The target was the divalent cation tolerance protein from Streptosporangiaceae.

Target sequence: MIGFQGESSDIYGLAAHERSVVVADHVQVQTTVDSAESGANLARSITEARLAACVQISSPIRSIYWWQGEIEEAEEFQLFIKTTVDRLAGLERHIKANHPYDTPEIIVVPIVGGSAEYLGWITEETR

Starting antibody Fv, with heavy chain (HC) and light chain (LC) each numbered sequentially: VH: QVQLQESGAEVMKPGASVKISCKATGYTYGLQYMEWVKQRPGHGLEWIGEILLNFLAAYYNEKFKGKATFTADTSSNTAYMQLSSLTSEDSAVYYCAREINNDPYWGQGTTLTVSS VL: DIELTQSPATLSVTPGDSVSLSCRASQSILKEFHWYQQKSHESPRLLIKYATKLASGIPSRFSGSGSGTDFTLSINSVETEDFGMYFCQQLYGPPLTFGGGTKLEIK

Computed backbone of the complex, before any changes:
């Protein structure tokens, strides 16, 4: 029986505390930076280290968030990093060491599917 | 307030296998990996490898492939390292270590003694 | 494998002295580098993360500098509790190797 917390008592079997194992070989990692230049520098260093096959940098985004009890906003740039699971530990260390923020956003999104040629290319370029 | 608690000291005979546990207390988000490190007197620290708990994906230092096997029980937040075909060279203190909220934390160490 | 060379092997000092410990990598590892302290019969304790960032709960007399291949741990006004072993570790690429250590001992 999987336990449940913080949601309706009618949701049977949902386990808010149970840790799921993810089945995927490829992932998209997401982080944000405060300038296009910072984004390009980080993206280049990630790619040069073979920690990713590709890093895409967004146009400017507007972030609206809670900070110290207040809602703040900032202009940021999103990085979309295409890589493999075996690169995740190294990639996270690289981001934490080289990111302009002290506590950077690092989100891992599993890639559940895609064209075989593209996913194979990600694998090939992260070797 | 995060702690890593390793299993107790072990005395083993050559050729046996041993399984060392490392339980994390406290709750964390994000990538959940556990590092394993060997320390022999006079030989410093050697990285054995790591397991990424989110994917149950293990990666080994080539020197320890075939010697060490990592597993985990994610429901109890416990990682395991099995050492096989023990020899006197395996006598050491074994540490688990984990980065939690950007700080690495180390277990207290498990002393393994392999003697006939 | 990325090799880390620590120097000196032993450093004998009097409490109150200021000291620097060196760790050199065999290739650039950017800032993917930690410093640890290990006292007798204890597990390693993180001092400096990512080359320059002071770890939680570590006194400000400890500081780290460097990037690339040359890294320095500085201890301003050594206290009696600071004697022990100091290790560096690179996190740039597997295997995540350690330096051989520097023993900081009382003169």

All structures and effects reported here came from a model's prediction of the interface, not from measurement.

The first variant, LC Y50Q, replaced a CDR-L2 tyrosine that lay against the target's Lys96 and Ala97. (Residues without an HC or LC label are the target's.) Introducing it was predicted to lower binding. The glutamine touched only Ala97, the pose shifted, and Lys96 lost its salt bridge to HC Glu99 and its hydrogen bond to HC Asn102. The ring had probably held the lysine in place for these partners.

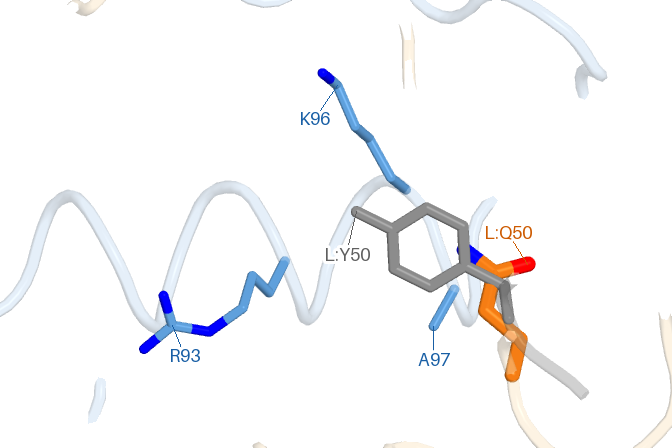
LC Y50Q near Arg93, Lys96 and Ala97, with the old side chain gray, the new one orange and the target's residues blue. Throughout, dashed lines are the polar contacts of just the one model drawn; the discussion ignores those that don't recur across predictions.

LC Y50P put proline in place of the same tyrosine, again on the starting design. The computed binding call was a loss. Contact with Ala97 remained and LC Glu32 gained a hydrogen bond to Asn98, but the packing and salt bridge at Lys96 disappeared. Neither replacement seemed able to support the lysine as a broad aromatic face did.

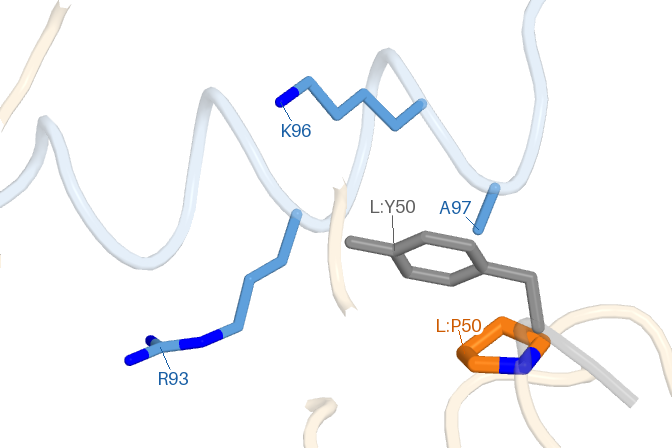
LC Y50P near Arg93, Lys96 and Ala97.

HC F55Y added a hydroxyl to the CDR-H2 phenylalanine nestled among Val22, Val27, Val85 and Leu88. The predicted effect was weaker binding. The tyrosine kept only Val85 and Leu88. Its neighbours also let go, HC Asn54 losing its backbone hydrogen bond to Val22 and HC Leu56 its contact with Val21. This nonpolar pocket apparently had no place for a hydroxyl.

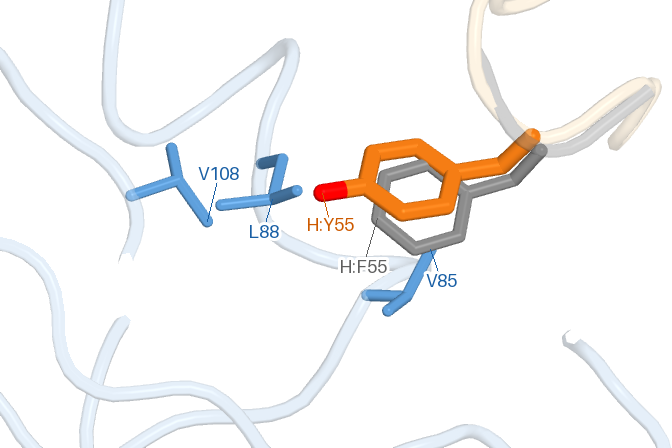
HC F55Y near Val85, Leu88 and Val108, with the old binder laid onto the new pose.

LC E32D shortened a CDR-L1 glutamate that rested on His94 and hydrogen-bonded to it. Put simply, the swap made the modelled binder stick more tightly, and it gave the best design so far. The aspartate kept its hold on His94 and also bonded to Asn98, while LC Leu30 met Asn98, LC Tyr92 met Ala49 and HC Phe55 reached Ala24. The shorter side chain probably let the loop settle closer to the target's helix.

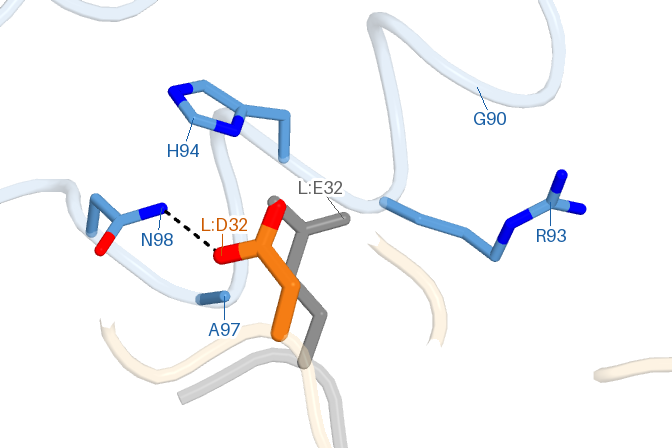
LC E32D near Gly90, Arg93, His94, Ala97 and Asn98.

On that background came HC Y27L+F55S with LC K53R. HC Tyr27 had packed against Arg19 and hydrogen-bonded to it, HC Phe55 had filled its pocket, and LC Lys53 had grazed Lys96 and Asp102. For this variant, the predicted strength of binding shrank. The new arginine bonded to the Lys96 backbone, but the leucine found no steady partner and the serine only brushed Val23 and Val85. The pose shifted, and the contacts with Val21 and Val22 were lost. Emptying the pocket was a plausible cause, though the swaps could not be separated.

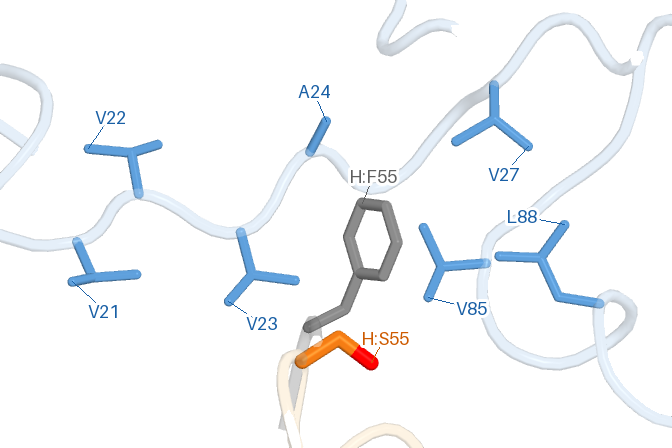
HC F55S near Val21, Val22, Val23, Ala24, Val27, Val85 and Leu88.

HC L31N changed a CDR-H1 leucine that sat against Leu88, Glu92 and Val108. With it, the binder was expected to grip the target worse. The asparagine hardly reached any of them, suggesting that a small polar group was a poor match for this largely nonpolar patch.

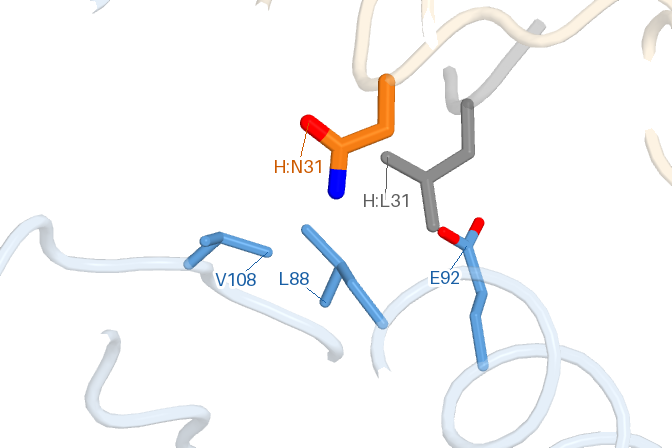
HC L31N near Leu88, Glu92 and Val108.

LC D32N removed the charge from the aspartate that touched His94 and bonded to His94 and Asn98. Introducing it was predicted to leave binding about intact, and the aspartate stayed. The asparagine kept the hydrogen bonds, though not the packing. Length and hydrogen bonding therefore seemed to matter more here than charge.

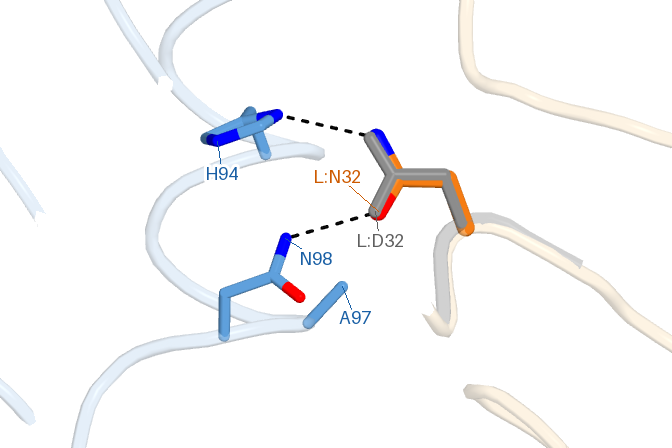
LC D32N near His94, Ala97 and Asn98.

HC L31V+F55Q with LC Y50M altered the leucine on Leu88, Glu92 and Val108, the pocket phenylalanine, and the tyrosine on Lys96 and Ala97. The computed call was a large loss. The model could not place the binder with confidence, so no new contacts could be read. Each position had already proved sensitive alone, and weakening them together may have left too little to anchor the complex.

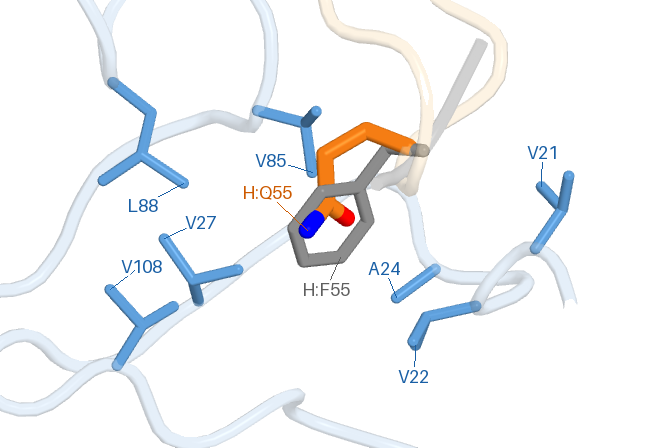
HC F55Q near Val21, Val22, Ala24, Val27, Val85, Leu88 and Val108, with the variant laid onto the earlier design's pose.

In HC L52H+L53S with LC Y92R, the old residues had respectively packed against Leu88, skimmed Val21 and rested on Ala49. The predicted effect was much weaker binding. The histidine and arginine kept the same partners and the serine skimmed Ser20, while HC Leu31 came off Leu88 and LC Leu30 off Asn98. These modest changes did not explain so large a drop, and no single swap could be blamed.

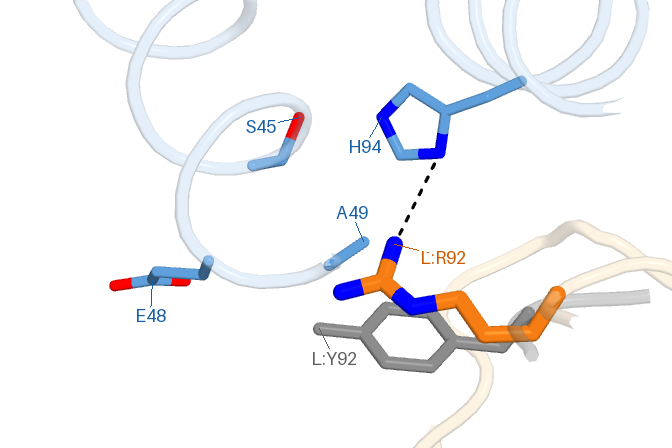
LC Y92R near Ser45, Glu48, Ala49 and His94.

HC L52M changed only the CDR-H2 leucine that lay on Leu88. In the model, this binder stuck about as before, and the swap was not kept. The methionine touched Leu88 and Ala89, and HC Tyr59 gained Arg87, but HC Leu31 lost Leu88. The gains and the loss appeared to cancel.

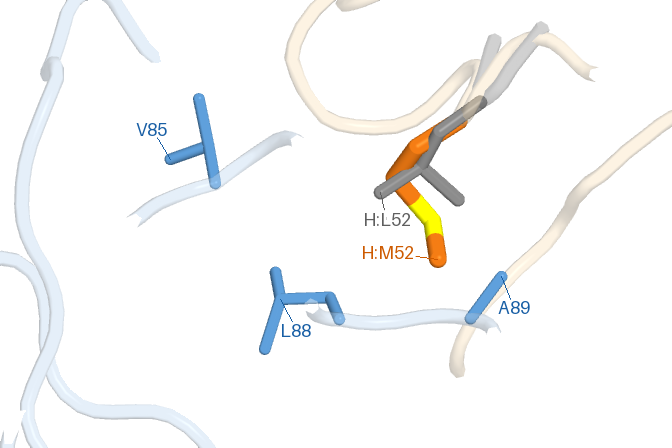
HC L52M near Val85, Leu88 and Ala89.

HC L31R put a long, charged side chain where leucine had met Leu88, Glu92 and Val108. For this variant, predicted binding strength fell. The arginine formed a salt bridge with Glu92 and still touched Val108, but gave up Leu88. As with asparagine, the lost nonpolar fit probably mattered, and an ion pair did not make up for it.

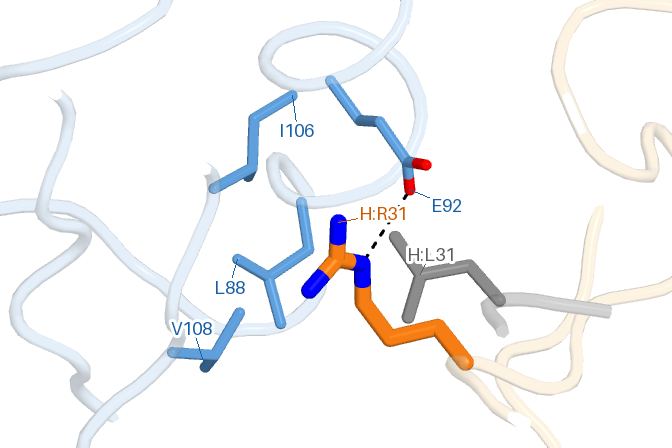
HC L31R near Leu88, Glu92, Ile106 and Val108.

HC T28S+N54D+P104K changed a threonine and a proline with no steady target contact, along with the asparagine whose backbone bonded to Val22. With these swaps, the binder was expected to grip better, and it became the best design so far. The aspartate kept the backbone bond and added a salt bridge to Arg19. HC Gln32 also packed against Arg19, while HC Leu31 lost Glu92. The serine and lysine made no steady contact, so the new charge pairing was the most visible explanation, although it was not tested alone.

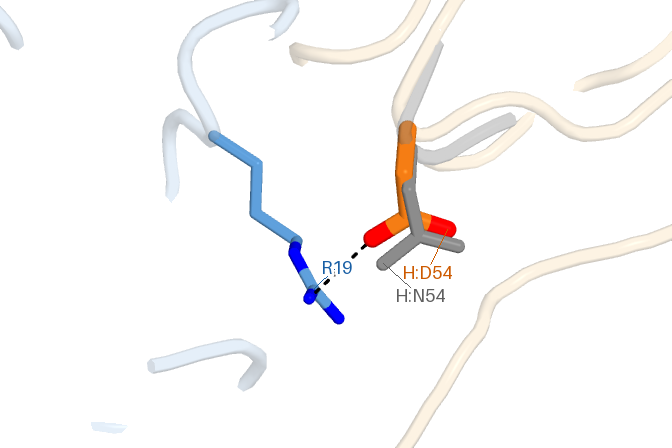
HC N54D near Arg19.

HC D54Y+F55V+Y59F, made on that design, replaced the aspartate bound to Arg19 and Val22, the pocket phenylalanine, and a tyrosine lying on Arg87. Introducing these swaps was predicted to lower binding sharply. The new tyrosine had no steady contact, the valine reached only Val85, and the new phenylalanine just brushed Asp86 and Arg87. HC Leu56 also left Val21. CDR-H2 seemed to have lost its polar and nonpolar anchors at once.

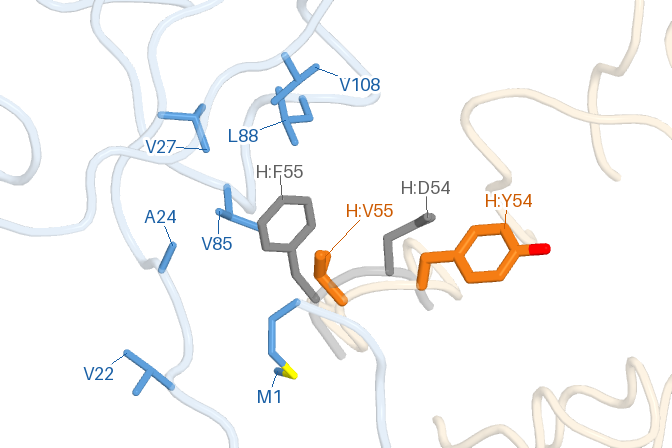
HC F55V and D54Y near Met1, Val22, Ala24, Val27, Val85, Leu88 and Val108.

HC L52N+L53P with LC D32G replaced the leucines on Leu88 and near Val21, plus the aspartate bonded to His94 and Asn98. The computed call was a heavy loss. The asparagine and proline made only glancing contact and the glycine nothing steady. The pose shifted, and the light chain's packing on Asn98 and Ala49 vanished. Losing the aspartate's hydrogen bonds may have loosened that side, and the proline may have distorted CDR-H2.

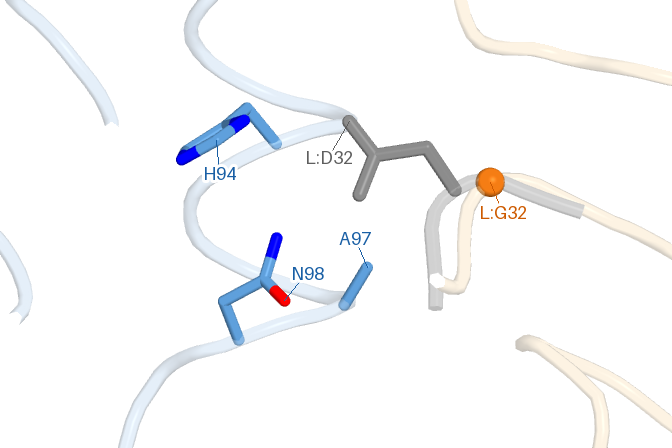
LC D32G near His94, Ala97 and Asn98.

LC P95A replaced a CDR-L3 proline that had no steady contact with the target. The predicted effect was stronger binding, making this the best design so far. The alanine made no steady contact either, and LC Leu91 came off Arg93. The contacts did not explain the gain, though a change in loop shape was possible.

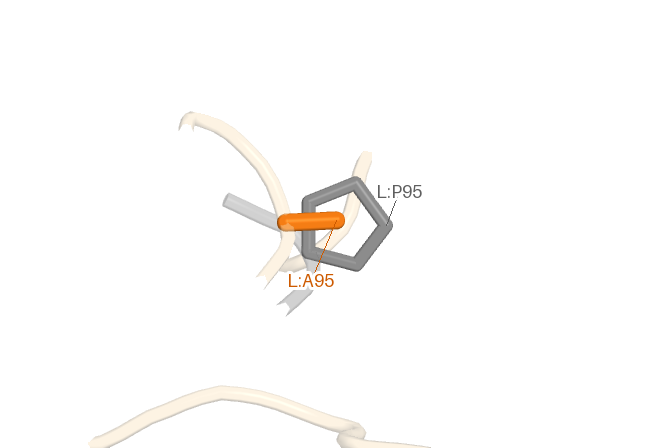
LC P95A, with no target residue close enough to be drawn.

HC L52N+N101G with LC D32N was built on that design. The leucine had lain on Leu88, the CDR-H3 asparagine had no steady partner, and the aspartate had bonded to His94 and Asn98. Put simply, the modelled binder stuck about as well as before, and the swaps were not kept. LC Asn32 preserved the hydrogen bonds, HC Asn52 only skimmed Val85 and Leu88, and the glycine made no steady contact. New packing on Asp86 and Arg93 may have offset the losses. HC L52N was thus tolerable here, which argued against it being the sole cause of the earlier heavy loss.

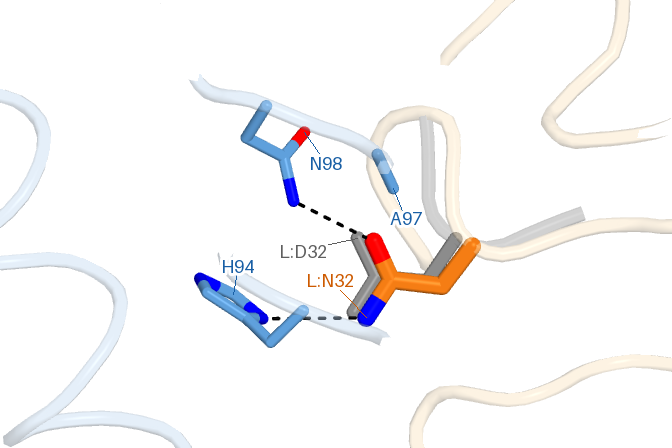
LC D32N near His94, Ala97 and Asn98.

The best design overall carried HC T28S+N54D+P104K and LC E32D+P95A. It had a confidently modelled interface and was predicted to bind far better than the start.

Final sequence: VH: QVQLQESGAEVMKPGASVKISCKATGYSYGLQYMEWVKQRPGHGLEWIGEILLDFLAAYYNEKFKGKATFTADTSSNTAYMQLSSLTSEDSAVYYCAREINNDKYWGQGTTLTVSS VL: DIELTQSPATLSVTPGDSVSLSCRASQSILKDFHWYQQKSHESPRLLIKYATKLASGIPSRFSGSGSGTDFTLSINSVETEDFGMYFCQQLYGPALTFGGGTKLEIK

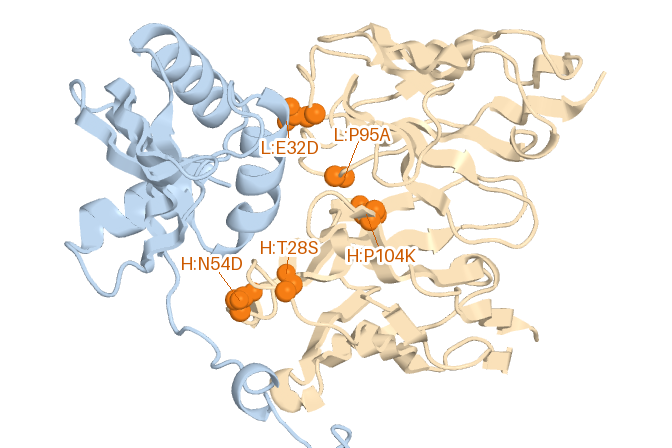
The whole final complex, with the target pale blue, the binder pale orange and the side chains that differ from the start as orange spheres.

The predictions favored a nonpolar core, with phenylalanine at HC 55 in the pocket of Val22, Ala24, Val27, Val85 and Leu88, and leucine at HC 31 against Leu88. Beside it, the HC 54 backbone bonded to Val22 and HC Leu56 covered Val21. Aspartate at HC 54 belonged to a favored combination, but its salt bridge to Arg19 was absent from the final model, where HC Ser28 and HC Gln32 engaged that arginine.

Along the target's helix, the predictions favored tyrosine at LC 50 over Lys96 and Ala97, and a short hydrogen-bonding side chain, aspartate or asparagine, at LC 32 for His94 and Asn98. HC Glu50 paired with Arg93 in both the starting and final designs but was never varied. HC 52 allowed some latitude, and alanine was preferred at LC 95 for reasons that remained unclear. The changes to avoid, on these predictions, were a polar or charged residue at HC 31, loss of the ring at LC 50, and a hydroxyl on the ring at HC 55. Every combination that shrank HC 55 or removed the LC 32 side chain also fared worse.